Minibinder designs against N-(5'-phosphoribosyl)anthranilate isomerase from Leptospira

One helical glutamate on the target sat among four of the starting binder's side chains: an isoleucine, a leucine, a phenylalanine and an arginine. Any binder here had to satisfy its charge while using the greasy surface nearby. The target is an enzyme of tryptophan biosynthesis. Structures and verdicts on binding alike were computed with a structure prediction model; none was measured in the lab.

Target sequence: MGTKYQIKICGIKDLTTLELCQKLGVDFVGLNFSPRSPRKIDPIMAEELLSIRHLPGFPKLVFLFFENSTEEIQKITEQFQPDLVQLIRGDQWVTKDLWDSLTKKKQLLPAIRIQSPIDSDETLEPNSELVILDSFQKGLGGGSGHTFPWEYVTNVKRPYLLAGGITPDNVKLALDTLHPFGIDVASGVETDGKKDPNKIIQLVQNVRNL

Starting binder, 65 residues: MSEEEKAIVELAEEILREKAGGLEERYVRILANLLARFLATGKPQEFIRLKYFVEIVEKELRKNQ

In silico complex, binder last:
Amino acid sequence: MGTKYQIKICGIKDLTTLELCQKLGVDFVGLNFSPRSPRKIDPIMAEELLSIRHLPGFPKLVFLFFENSTEEIQKITEQFQPDLVQLIRGDQWVTKDLWDSLTKKKQLLPAIRIQSPIDSDETLEPNSELVILDSFQKGLGGGSGHTFPWEYVTNVKRPYLLAGGITPDNVKLALDTLHPFGIDVASGVETDGKKDPNKIIQLVQNVRNL
Amino acid sequence: MSEEEKAIVELAEEILREKAGGLEERYVRILANLLARFLATGKPQEFIRLKYFVEIVEKELRKNQ
């Protein structure tokens, strides 16, 4: 009961993938609006994708922004009312007022680049209920496809989604090693840059069969 | 989607195609669905979604001016 790992599938660009995630009971789905992302969508595409948002059991909806203007973030968030807004800590385009406003609403999902061992949860955005710990590459805004040394976060006790290089093949080891709140997967379920339904199914099965 | 909602979508699409000739089919479908959702639910948030999408469409129509 209290050991169900959460699954986030990020960077969704097509309705077939989104519907599969809904049917598989994925916990979070991510739509990325960043001009830096190879998985970027716009508000027109978002309307098409979210035609199925009313379906029972639809995942929590996460909108990702990196190097988007504060005005753009506010308009898209107001238009679609996502459950969470994922922002990268240190994004200079995001004002403190926007960051704090989203935090107060319990809507902010901070993404934190892990580059060295973490000694204390106090450095991991303690005012947010959930964070993403990721292996960022400069200029990409996340989703690099590389893992970081997992020993860097073995001392982290707060809830987090583990991101960066997670695949169907390594997810069991990641979960057994770190026992995070869940995982966040983008490229690890892709083939040739497109979401691969067989990899998504395999990922979900490997997580749920623990 | 209910049979009633489907009928509303079809009627809205027909009206949009007739009255707003030259509007891309993609936009017609989205507008019709947003309108049907607002009419079916009566929720202010569904109207806000529709309003923002209308603004997008207006901007696209002015793109070549």

The glutamate is target Glu47. Around it lay target Ile44, Glu48, Lys75, Glu78, Gln79 and Phe80, with Arg53 and His54 in a loop. The binder met them with its helices 2 and 3. Each design below was compared with the running best, which at first was the starting binder.

Design 1. Arg26Glu + Arg37Lys, both swaps on helix 2, was predicted to render the binder far less potent at binding the target than the running best, which stayed in place. Binder Arg26 had lain against target Ile44 and Glu48 and formed a salt bridge with Glu48; Arg37 had only grazed target His54. No reliable pose came back for the pair. Glu26 would set negative charge against negative charge, a likely reason for the loss, while Lys37 kept its charge.

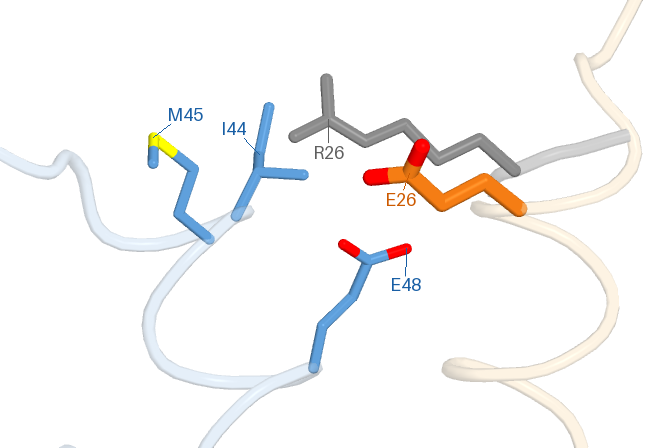
Binder Arg26Glu beside target Ile44, Met45 and Glu48, with the old side chain in gray, the new one in orange and target residues in blue. Only one of the repeated predictions is pictured each time, with dashes for its possible hydrogen bonds; the text counts only contacts that most of the models share.

Design 2. With Gln45Lys + Tyr52Ala on helix 3, the modelled complex was less stable, and the running best was kept. Gln45 had hydrogen-bonded to the backbone of target Glu78 and Gln79 and touched Gln81. Tyr52 had covered target Lys75, Glu78 and Gln79, with a hydrogen bond to Glu78. Alanine is too small to replace that ring and has no hydroxyl, which probably hurt, but Lys45 came along and the two effects can't be separated.

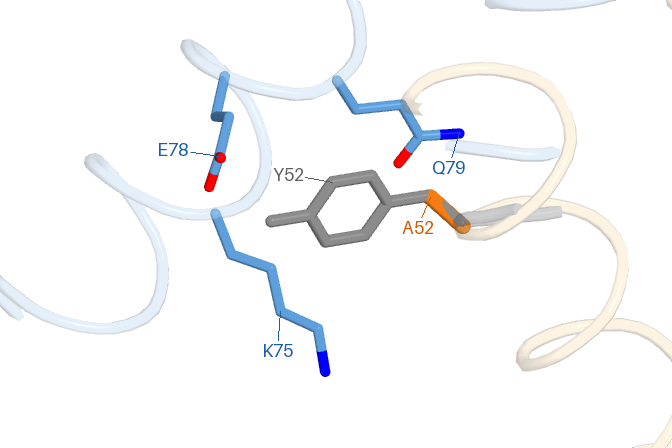
Binder Tyr52Ala beside target Lys75, Glu78 and Gln79.

Design 3. The Arg26Tyr + Ile30Met variant, set against the running best, was predicted to be a much weaker binder of the target, and it was dropped. Arg26 had paired with target Glu48, and Ile30 had rested against target Glu47 and Glu48. Tyrosine offers an aromatic ring but no positive charge for Glu48, a plausible cost. Met30 stayed greasy, and its share of the loss was unclear from this pair.

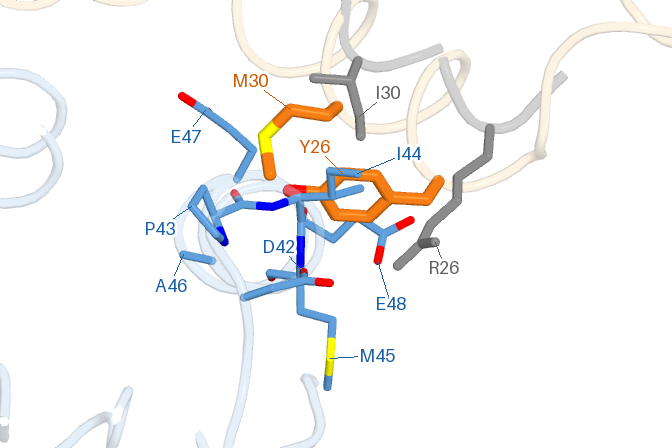
Binder Arg26Tyr and Ile30Met, laid onto the earlier pose, near target residues Asp42 to Glu48.

Design 4. Leu34Lys + Arg49His was predicted to be a large loss for binding, so neither swap was carried forward. Both positions faced target Glu47: Leu34 through greasy contact, Arg49 through a salt bridge. Moving the firm positive charge to position 34 did not make up for the change at 49. Histidine is often neutral and so a less dependable partner for a glutamate, which may be part of the reason.

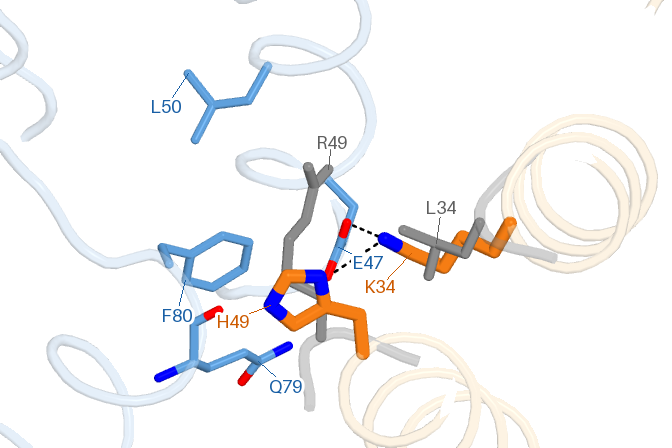
Binder Leu34Lys and Arg49His near target Glu47, Leu50, Gln79 and Phe80.

Design 5. As a result of Arg26His + Tyr52His, predicted affinity fell by a large margin, and the running best stood. The pair altered two separate contact points: Arg26 at target Ile44 and Glu48, and Tyr52 at target Lys75, Glu78 and Gln79. Histidine is smaller than either residue it replaced and carries less dependable charge than arginine, so both contacts may have weakened. Which mattered more can't be told.

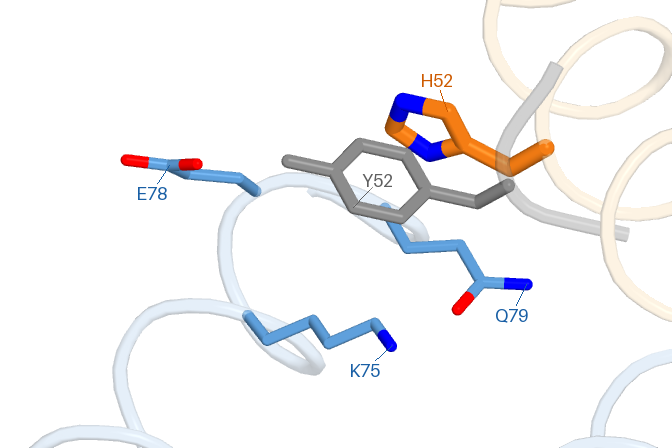
Binder Tyr52His beside target Lys75, Glu78 and Gln79.

Design 6. Ile30Met + Leu34Gln, two swaps on helix 2, was predicted to render the binder far less potent than the running best, which did not change. Ile30 had touched target Glu47 and Glu48, and Leu34 had touched Glu47. Gln34 put a polar group where a greasy one had been, a likely cost, though the model gave no trustworthy pose in which to see it.

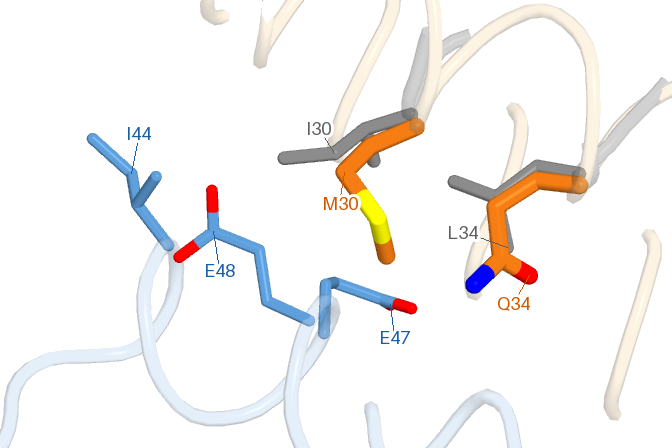
Binder Ile30Met and Leu34Gln, laid onto the earlier pose, near target Ile44, Glu47 and Glu48.

Design 7. With Arg26Ile alone, the modelled complex was far less stable, and the swap was not kept. This single change isolated position 26. Isoleucine could in principle still suit target Ile44, but it has no charge to offer target Glu48. The size of the predicted loss suggests that the arginine's charge mattered in this version of the binder.

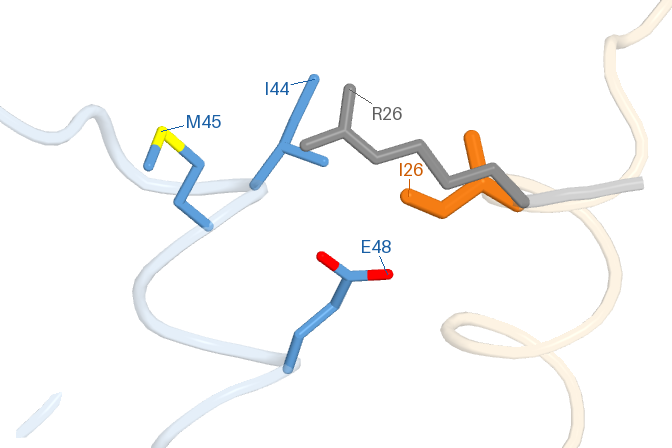
Binder Arg26Ile beside target Ile44, Met45 and Glu48.

Design 8. The Tyr27Met + Leu34Tyr variant, set against the running best, was predicted to be a much weaker binder, and it was set aside. Tyr27 had lain against target Ile44, and Leu34 against target Glu47. The pair removed an aromatic ring at one position and added a bulkier, partly polar one at the other. Tyr34 may have been too large for its place, but the contacts don't settle which swap did the harm.

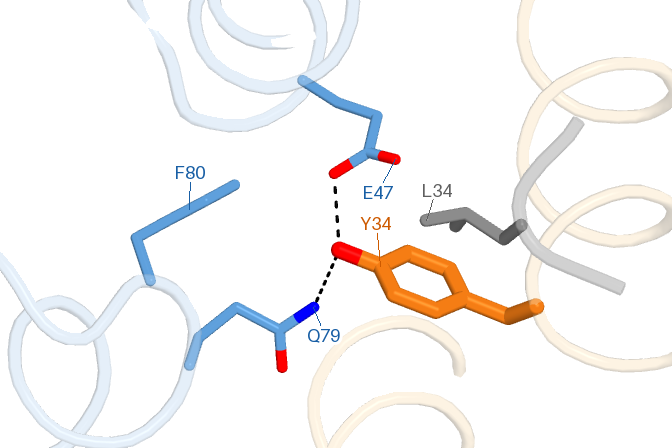
Binder Leu34Tyr near target Glu47, Gln79 and Phe80.

Design 9. Gln45Lys + Tyr52Arg was predicted to be a large loss for binding, and the running best remained. Lys45 had already appeared beside Ala52 in design 2, where the predicted loss was smaller. Arg52 could have attracted target Glu78, but it would also have brought positive charge near target Lys75 and given up the aromatic ring, a possible reason it fared worse than alanine.

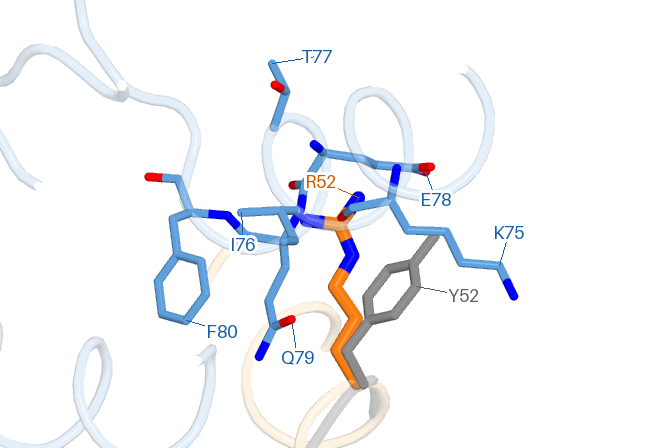
Binder Tyr52Arg, laid onto the earlier pose, near target residues Lys75 to Phe80.

Design 10. As a result of Ile30Met on its own, predicted affinity decreased, and isoleucine was retained. The drop was plain, but smaller than when the same swap came with Arg26Tyr or Leu34Gln, so those partners probably added to the damage. Methionine is also greasy, but longer and more flexible, which may suit the contact with target Glu47 and Glu48 less well.

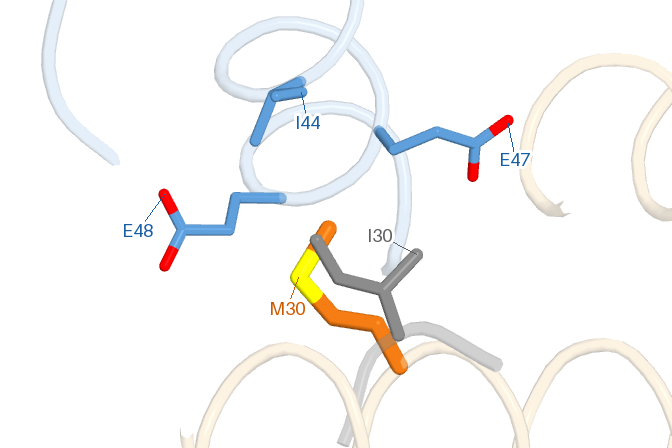
Binder Ile30Met beside target Ile44, Glu47 and Glu48.

Design 11. Ile56Val, a single swap on helix 3, was predicted to render the binder less potent than the running best, and it was not carried forward. Ile56 had rested against target Ile44. Valine has the same greasy character but is one carbon smaller, so a little lost contact is the likeliest explanation.

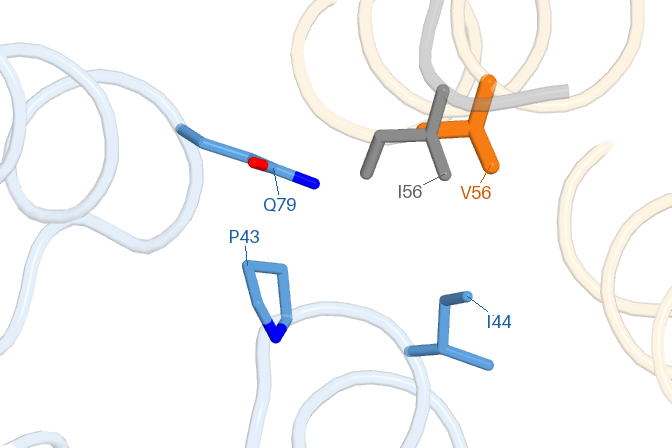
Binder Ile56Val near target Pro43, Ile44 and Gln79.

Design 12. With Glu46Met, the modelled complex was more stable, and this variant became the running best. Neither Glu46 nor Met46 touched the target steadily, so direct contact doesn't explain the gain. Elsewhere, Arg37 now lay against target His54, and Arg49 hydrogen-bonded to the backbone of target Leu50, although it also came close to target Arg53, a like charge. Gln45 lost its bond to the backbone of Glu78. Removing a negative charge from a binder that faces several glutamates may have helped.

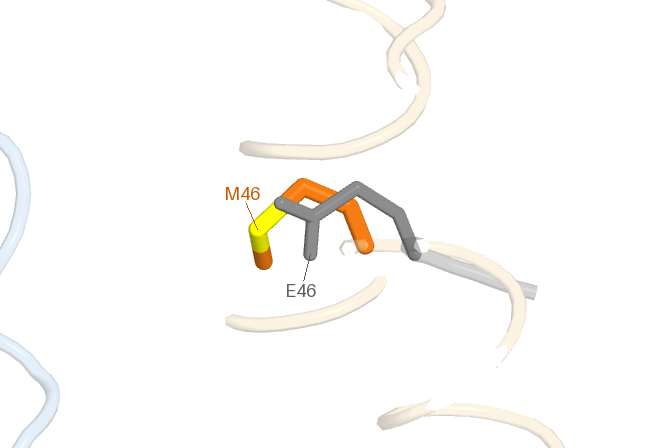
Binder Glu46Met, with no target residue close enough to be drawn.

Design 13. The Arg26Met + Arg49Ile variant, set against the new running best, was predicted to be a much weaker binder, and both arginines were kept. Arg26 had paired with target Glu48. Arg49 had paired with target Glu47, touched Phe80 and bonded to the backbone of Leu50. Both replacements were greasy and uncharged, so the likely cost was two salt bridges lost at once.

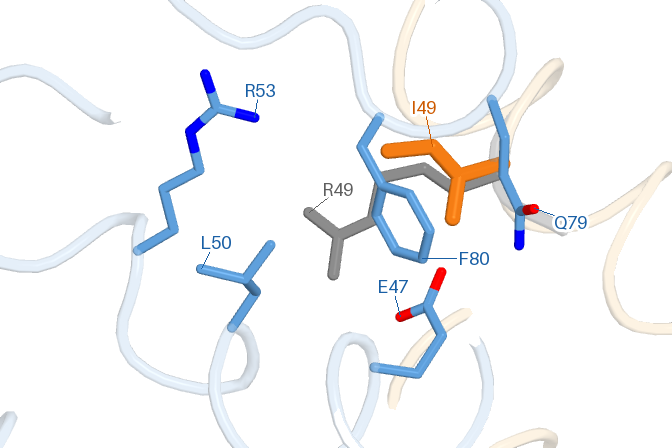
Binder Arg49Ile, laid onto the earlier pose, near target Glu47, Leu50, Arg53, Gln79 and Phe80.

Design 14. Ala36Gly + Arg37Phe was predicted to be a gain for binding, and both swaps went into the running best. Phe37 still lay against target His54, now as one aromatic ring beside another, which may suit that spot. Gly36, like Ala36, had no steady contact. Arg29 gained a salt bridge with target Glu48, while Arg26 no longer lay against that residue but stayed paired with it. The two swaps were not tested apart.

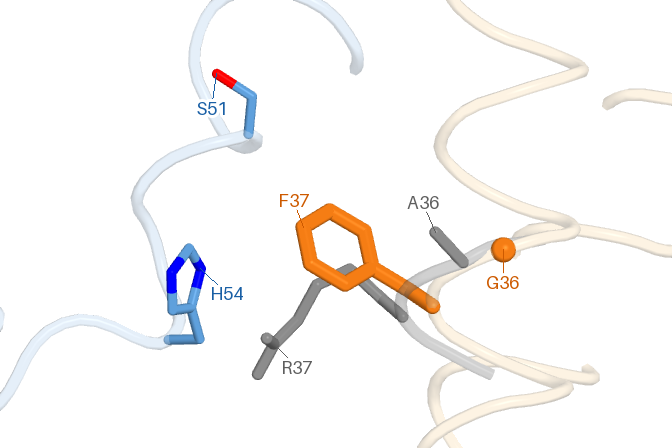
Binder Ala36Gly and Arg37Phe near target Ser51 and His54.

Design 15. As a result of Phe37Arg + Tyr52Phe, predicted affinity fell by a large margin, and the running best held. Here the pose could be read. Arg37 touched target His54 and hydrogen-bonded to it, and Phe52 kept its contact with target Lys75, Glu78 and Gln79 but lost the bond to Glu78. The salt bridge from Arg29 to Glu48 also vanished. The lost polar links may account for the drop, though the share of each swap is unknown.

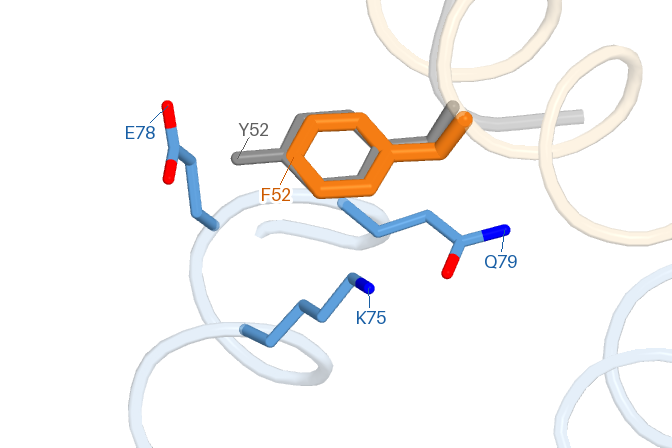
Binder Tyr52Phe beside target Lys75, Glu78 and Gln79.

Design 16. Asn33Phe + Lys43Asp was predicted to render the binder more potent than the running best, and both swaps were adopted. Asn33 had made no steady contact, whereas Phe33 lay against target Ser51. Residue 43, in a loop, touched nothing before or after. Arg26 lost its salt bridge with target Glu48. The new aromatic contact is a reasonable explanation, but Asp43 was never tested alone.

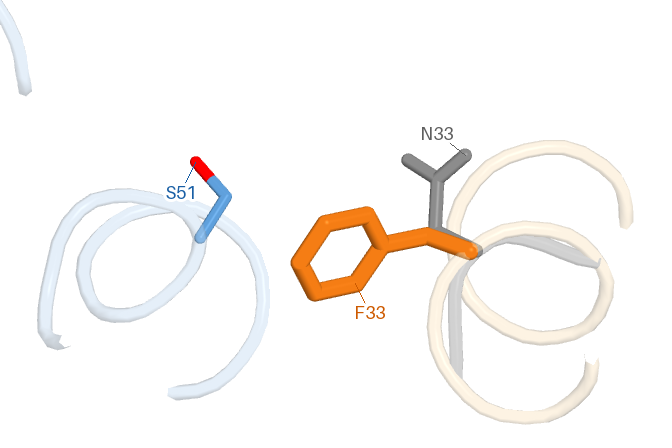
Binder Asn33Phe beside target Ser51.

The overall best was the design 16 binder, carrying Glu46Met, Ala36Gly, Arg37Phe, Asn33Phe and Lys43Asp. It was predicted to bind far better than the starting binder, with a confident interface.

Final binder: MSEEEKAIVELAEEILREKAGGLEERYVRILAFLLGFFLATGDPQMFIRLKYFVEIVEKELRKNQ

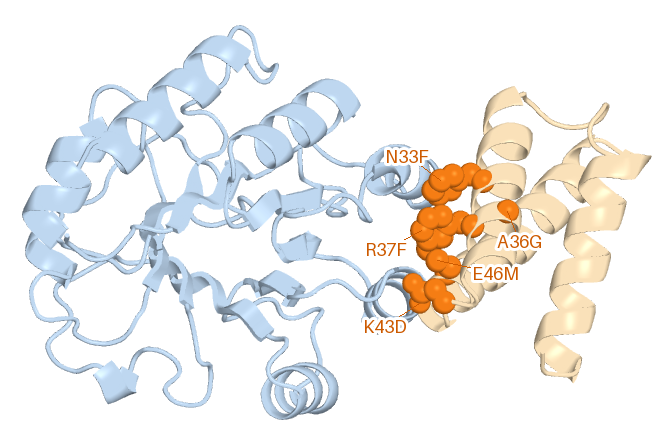
The whole final complex, with the target in pale blue, the binder in pale orange and the side chains that differ from the start as orange spheres.

What this target wants from a binder

The predictions favor greasy side chains around target Ile44 and Glu47. Ile30 and Ile56 each lost ground when swapped alone, even for similar residues, so shape seems to count there. Leu34 and Tyr27 look worth keeping too, but their swaps were tested only in pairs.

They also favor positive charge facing the target's glutamates. Arg49 served Glu47 throughout, and both designs that replaced it fell far behind, each with a second swap. Arg26 could not be replaced by isoleucine in the starting binder; in the final one, Arg29 made the salt bridge with Glu48 and Arg26 only touched Ile44. Whether Arg26 is still essential there was not tested.

At position 52, tyrosine is the safest choice: it combines a ring over Lys75, Glu78 and Gln79 with a hydrogen bond to Glu78. Alanine, histidine, arginine and phenylalanine all came with losses, though always beside another swap. Gln45 is less certain, since lysine was tried there only alongside changes at 52.

Toward target Ser51 and His54, phenylalanine at 33 and 37 is favored, with the caution that each arrived with a partner. What to avoid is negative charge facing Glu48, polar or bulkier replacements for Leu34, and trimming greasy contacts. The gain from Glu46Met suggests that positions without direct contact deserve attention as well.